# Editing a minibinder against a bacterial universal stress protein

The target is a bacterial universal stress protein.

Target sequence: MSIQIILVPIDFSENSQVAFEAAHDLALQLGAKLCALHVQDESTLRIAIKEDLLGQCSTDEEVQAAVERLTEERFSKLLSSADISKVAIEHTSRRGDSDREIVAYAREIEADMVVMGRRGASIISTVLGSVTESVIKKSPCPVLVVRLEHKKQQ

Starting binder sequence: QERRRRYYAEFEIFFSPPGWLKRAEPDGRRTFIELAEAFKRMRERLEEEARRADPEDRPRLEKSLKSLAEAVEDAWSALTEFELRRERRRRQ

The predicted pose of the binder on its target:
Amino acid sequence: MSIQIILVPIDFSENSQVAFEAAHDLALQLGAKLCALHVQDESTLRIAIKEDLLGQCSTDEEVQAAVERLTEERFSKLLSSADISKVAIEHTSRRGDSDREIVAYAREIEADMVVMGRRGASIISTVLGSVTESVIKKSPCPVLVVRLEHKKQQ
Amino acid sequence: QERRRRYYAEFEIFFSPPGWLKRAEPDGRRTFIELAEAFKRMRERLEEEARRADPEDRPRLEKSLKSLAEAVEDAWSALTEFELRRERRRRQ
């Protein structure tokens, strides 16, 4: 099989959760391994500092450890929503610019496909997010973009 | 709000030019064929779920089915373009 490794970048947004579900189904159909990558960029770090680290951390090392713990908790929740008994799933985290780290990791693991969510300012937007657009231009392999179909609440 | 998952999505394939085409040469045909077949099986599974879906969810499921059908066609179109580019390079 020529498709054996599928990379799915995760920022834990609803769009990336939908992308993860699509990547999981694709991996199941292909018998491929699924590799989930989270890149800790400035927005991820800022959120972690603001929401979960208030008042408890006094050093940069403590902040970093707390970010890693939060990231693992979020991955655990994501993985619990999938049938991991049928698809081999790995996850890892990196720090840096999202587009650069995604492309670098795709090369490093020799990914055969990248599955990403579309990042839009609105639910009905057809415009690609800047990270997604950059990865499409630089990816060493095909990129599948998945967008959440919006449903009205209530 | 998390009730609507994997089968309420739209799909678009982007094939990364031109570096990927060079690296895909030995197995490029098989890659496109495998993608097309995988999308076809995903569509077939979604069609089964659509038969059981609540009427209010059907328009969104139909959009997802259309997107998967388009993904299948896009994979075949990419294979065709790949073959044409290979033939032109051989003649030059």

All structures and binding effects described here were computed, not measured.

## Phe14→Ile and Arg23→Ile

This mutant was predicted to bind much more weakly than the starting binder, which remained the working design. On the binder's strand, Ile14 kept phenylalanine's backbone hydrogen bond to target Val143 and contact with Ile136, but lost Val145. In a loop, Ile23 met target Pro142, whereas arginine had grazed Pro140. The binder also shifted, so the loss may have reflected wider disruption.

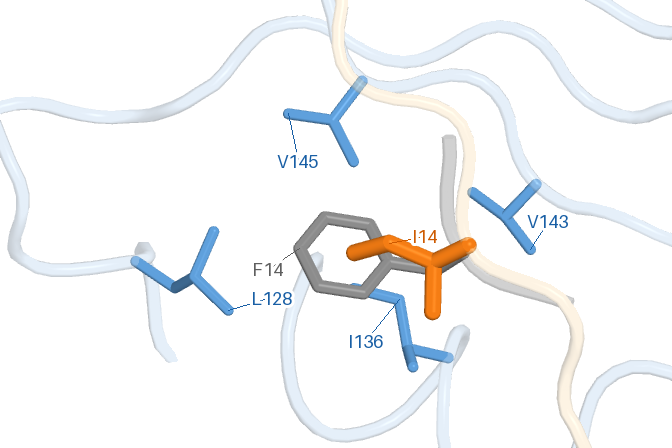
Phe14→Ile beside target Ile136, Val143 and Val145, with the old side chain gray, the new one orange and target residues blue. Dashes in these pictures mark polar contacts in a single prediction; a bond that most other predictions lack is treated as absent in the text.

## Phe14→Ile and Glu34→Gln

The pair was expected to give a weaker binder. Ile14 kept phenylalanine's contacts this time. In the binder's first helix, Glu34 had touched target Met1 and hydrogen-bonded to Ser2 and Ile3, while neutral glutamine only rested against Ser2. Losing those bonds plausibly contributed.

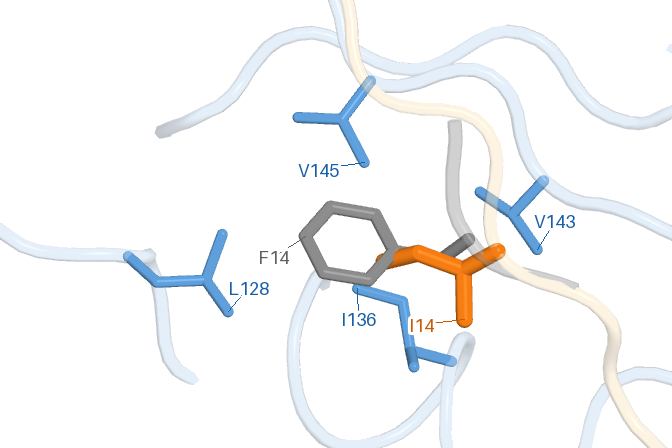
Phe14→Ile with target Ile136, Val143 and Val145.

## Tyr8→Leu and Phe39→Tyr

Predicted binding fell sharply, and the mutant could not be placed reliably on the target. The binder's loop residue Tyr8 had shared a backbone hydrogen bond with target Glu149, and helical Phe39 had lain against target Leu144. A hydroxyl might suit that nonpolar spot poorly, but neither edit was isolated.

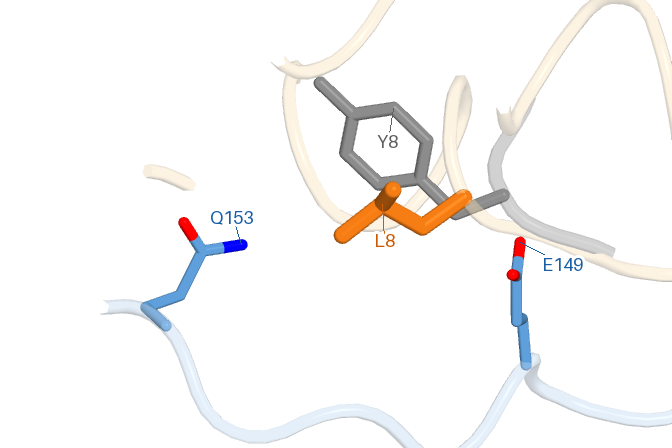
Tyr8→Leu near target Glu149 and Gln153.

## Asp27→Ser and Glu34→Thr

These first-helix edits were expected to make a far weaker binder, with no dependable bound position. Binder Asp27 had only brushed target Ser2. Shorter, uncharged threonine probably could not reproduce Glu34's hydrogen bonds to the target's amino terminus.

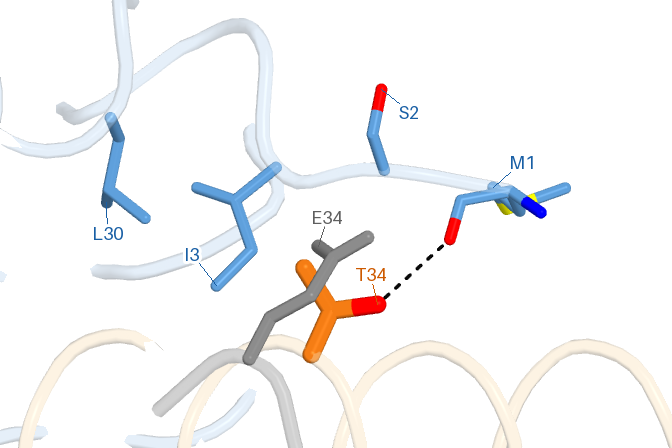
Glu34→Thr beside target Met1, Ser2 and Ile3.

## Arg6→Met and Tyr7→Phe

This mutant was predicted to bind much more tightly and became the working design. In the binder's opening loop, Arg6 had formed a salt bridge with target Asp25. Methionine instead lay along Glu21, Ala22 and Asp25 on a target helix. Binder Arg5 gained a hydrogen bond to target Gln17, contact with Val18 and a salt bridge with Glu21.

A flexible, nonpolar side chain may have seated the loop better. Neither residue at binder position 7 made steady target contact, although that edit could have helped indirectly.

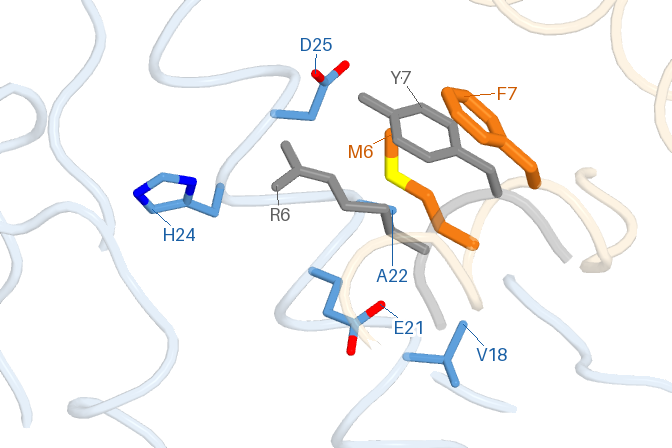
Arg6→Met and Tyr7→Phe near target Glu21, Ala22 and Asp25.

## Met6→Gly and Phe7→Leu

A much weaker binder than the new working design was expected. Lacking a side chain, binder Gly6 merely skimmed target Glu21, and binder Arg5 lost its bond to target Gln17. Leu7, like phenylalanine, made no lasting target contact. The changes were consistent with methionine anchoring the loop.

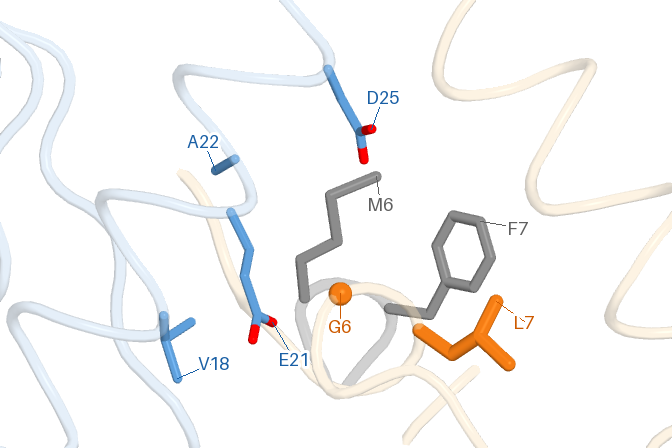
Met6→Gly and Phe7→Leu near target Glu21, Ala22 and Asp25.

## Glu10→Val and Glu12→Val

The mutant was predicted to bind far more weakly. On the binder's strand, Val10 removed a like-charge pairing with target Glu149 but lost the backbone hydrogen bond to target Arg147. Val12 kept the backbone bond to target Val145. Binder Arg5 and Met6 also shed contacts, suggesting that both strand and loop sat less snugly.

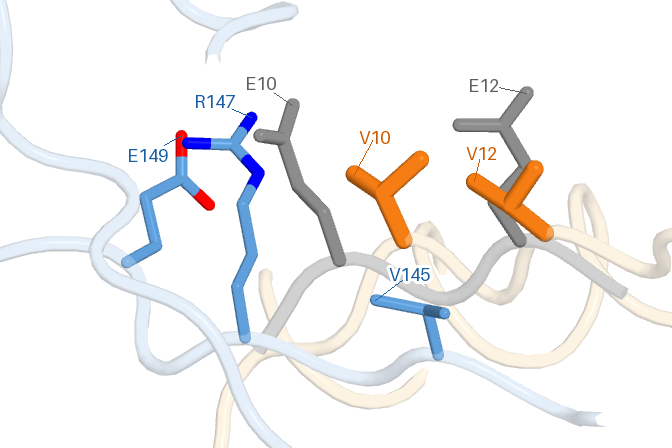
Glu10→Val and Glu12→Val with target Val145, Arg147 and Glu149.

## Phe7→Leu and Phe14→Ile

Here too, predicted binding was much weaker. Binder position 7 still had no steady target partner. Ile14 retained target Ile136 and Val143 but no longer reached Val145. So small a contact change did not readily explain the size of the drop.

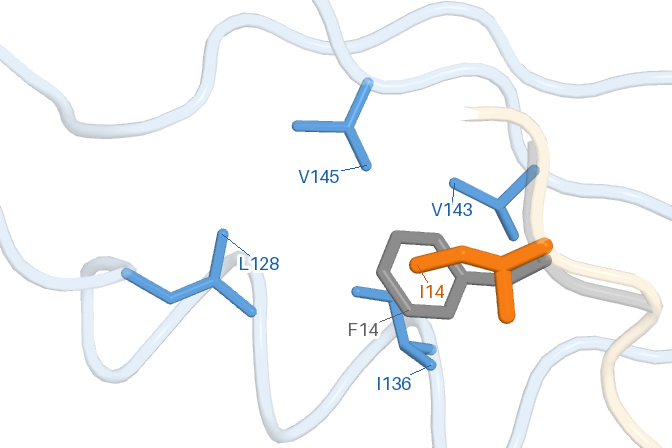
Phe14→Ile beside target Ile136, Val143 and Val145.

## Phe11→Pro and Phe14→Gly

This combination was expected to be a far weaker binder, and its placement was uncertain. It removed two rings from the binder's strand: Phe11 had covered target Leu144 and Val146, and Phe14 had covered Ile136 and Val145. Proline lacks a backbone hydrogen-bond donor and glycine is very flexible, so the strand itself may also have suffered.

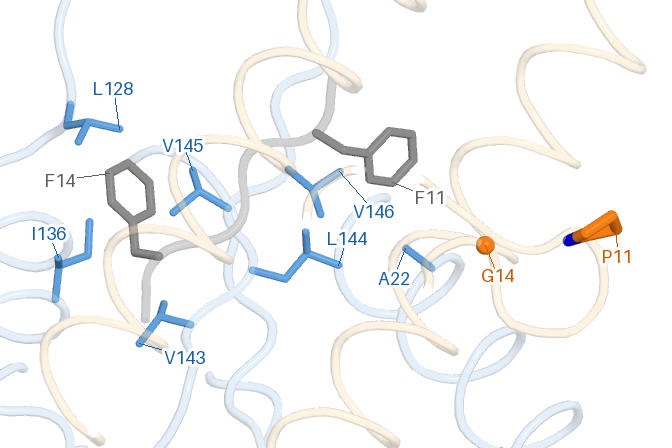
Phe11→Pro and Phe14→Gly, laid onto the earlier design's pose, with target Ile136, Leu144, Val145 and Val146.

## Ala9→Val and Glu12→Val

The prediction was for weaker binding. On the binder's strand, Val9 pressed against target Val18, Val146 and Leu148, which alanine had scarcely reached, and Val12 preserved the backbone bond to target Val145. However, binder Arg5 lost contacts with target Gln17 and Glu21. The added bulk may have displaced the loop, or losing Glu12 may have outweighed the new packing.

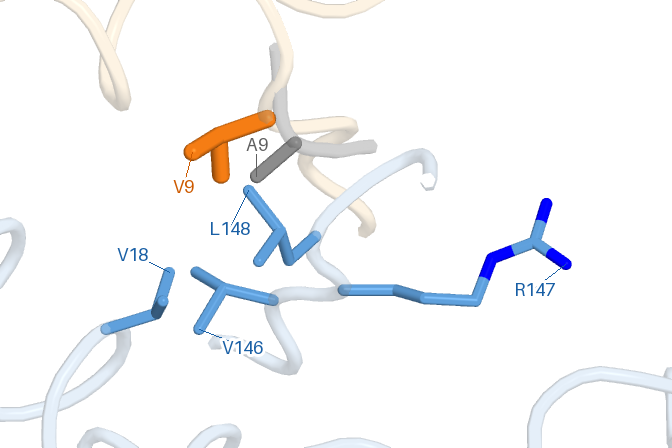
Ala9→Val among target Val18, Val146 and Leu148.

## Phe14→Ile and Glu34→Gln

On the working design containing Met6 and Phe7, this pair was predicted to bind much more weakly. Binder Ile14 lost target Val145, and Gln34 made none of glutamate's hydrogen bonds to target Ser2 and Ile3. Binder Ser16 also lost its bond to target Ser139, suggesting loosening at several points.

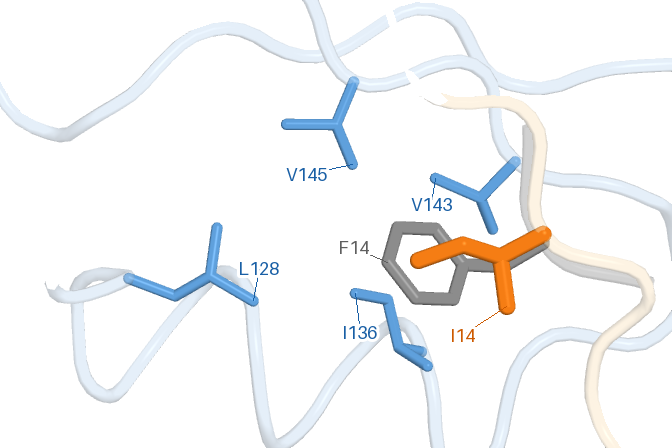
Phe14→Ile near target Ile136, Val143 and Val145.

## Met6→Gly and Phe11→Tyr

This mutant was expected to be a weaker binder. Tyr11 preserved the ring's contacts with target Leu144 and Val146. Gly6 gave up methionine's hold on the target helix, and binder Arg5 lost target Gln17 and Val18, making the loop the likelier source of the decline.

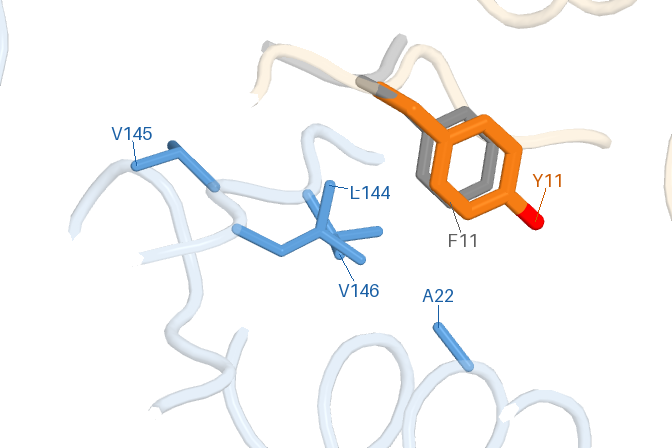
Phe11→Tyr beside target Leu144 and Val146.

## Arg3→Gly and Leu35→Val

Binding was predicted to weaken. Near the binder's start, Gly3 grazed target Glu21, whereas arginine had no steady partner. In the first helix, Val35 kept leucine's contact with target Met113 but lost Ile3, as did binder Thr31. Valine may have been too short for this hydrophobic patch.

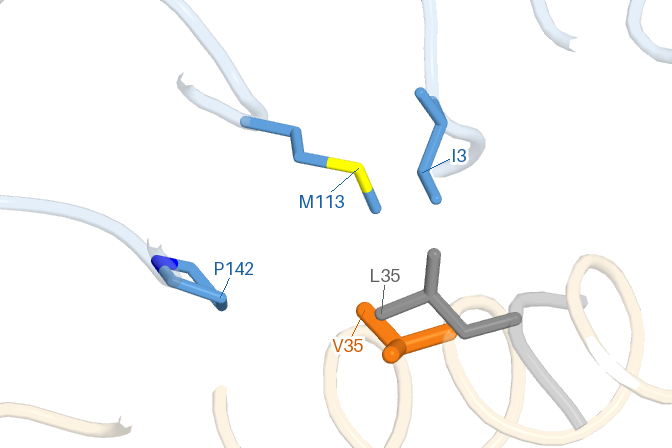
Leu35→Val with target Ile3, Met113 and Pro142.

## Trp20→Met and Arg60→Ile

The mutant was predicted to bind more tightly and became the working design. In a binder loop, Trp20 had lightly touched target Pro140 and Pro142; methionine made similarly faint contact with Lys138, Ser139 and Pro140. In the second helix, Arg60 had skimmed target Glu149, whereas isoleucine settled against Lys151. Nonpolar contact with lysine's hydrocarbon stem and one less positive charge nearby may have helped, though neither edit was tested alone.

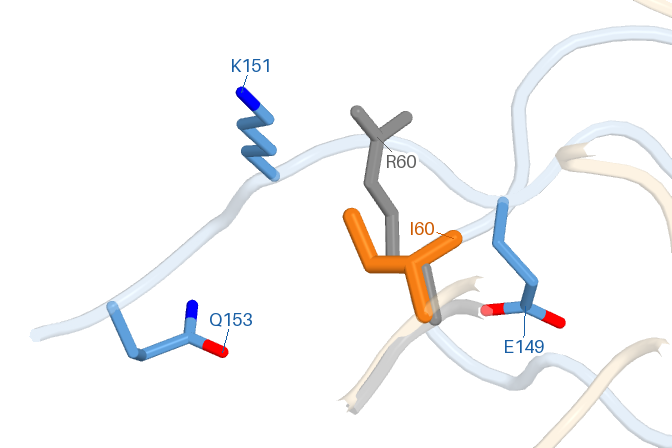
Arg60→Ile near target Glu149 and Lys151.

## Phe14→Ile and Pro18→Glu

Predicted binding was essentially unchanged, and the working design was kept. Binder Ile14 again lost target Val145, while loop position 18 made no steady target contact before or after. Binder Arg23 gained a hydrogen bond to target Ala111, and Ser16 lost one to target Cys141. Isoleucine was therefore tolerable in this setting, perhaps through compensation.

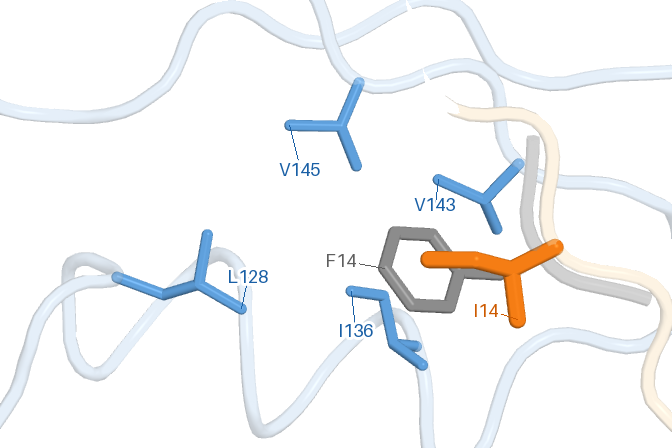
Phe14→Ile with target Ile136, Val143 and Val145.

## Phe14→Ile and Glu34→Gln

With Met20 and Ile60 present, this pair was expected to give a much weaker binder. Ile14 lost target Val145. Gln34 still touched target Ser2 and bonded to Ile3, but lost Met1 and the hydrogen bonds to Ser2. Binder Thr31 lost its bond to target Ser2, and Asp57 its salt bridge with target Lys151. Comparison with the preceding mutant pointed toward Glu34→Gln, without isolating it.

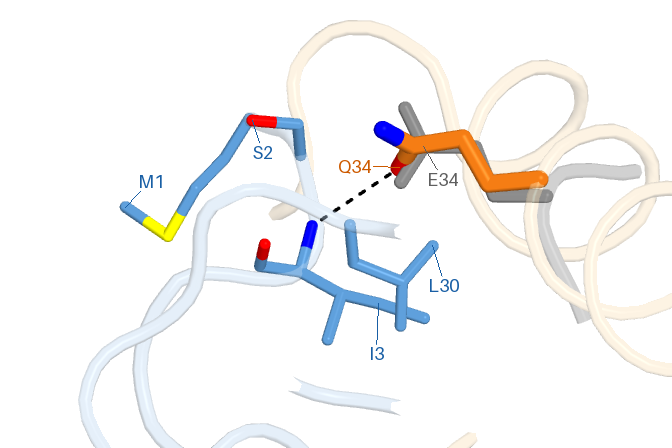
Glu34→Gln beside target Met1, Ser2 and Ile3.

## What the predictions favor

The best design carried Arg6→Met, Tyr7→Phe, Trp20→Met and Arg60→Ile. It was predicted to bind much more tightly than the starting binder, with a confidently modelled interface.

Final binder sequence: QERRRMFYAEFEIFFSPPGMLKRAEPDGRRTFIELAEAFKRMRERLEEEARRADPEDRPILEKSLKSLAEAVEDAWSALTEFELRRERRRRQ

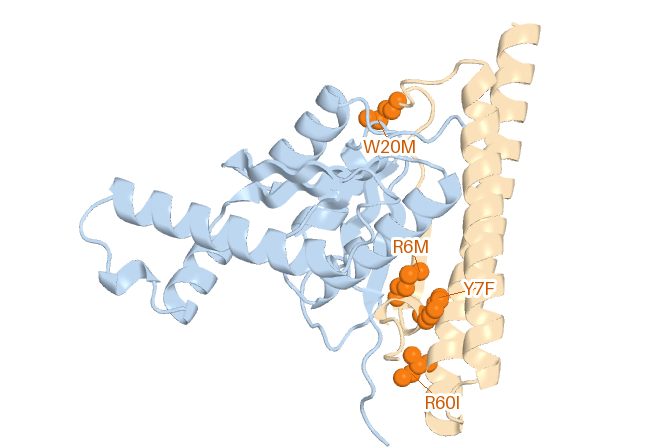
The final complex, with the target pale blue, the binder pale orange and side chains that differ from the start as orange spheres.

The predictions favor a binder strand whose Glu10, Glu12 and Phe14 pair through their backbones with target Arg147, Val145 and Val143. Large hydrophobic side chains at binder positions 11, 14 and 39 cover target Ile136 and Leu144 through Val146. Beside the strand, they favor nonpolar Met6 against the target helix, with Arg5 reaching target Gln17 and Glu21.

At the target's amino terminus, the preferred binder residues are Glu34 for hydrogen bonding and Leu35 for packing. Near target Lys151, the models support binder Ile60 alongside the salt bridge from Asp57.

Because edits came in pairs, individual preferences remain inferences. The predictions argue against glycine at binder position 6, leucine at 7, valines replacing the strand's glutamates, proline or glycine replacing its rings, a shorter side chain at 35, and glutamine or threonine at 34.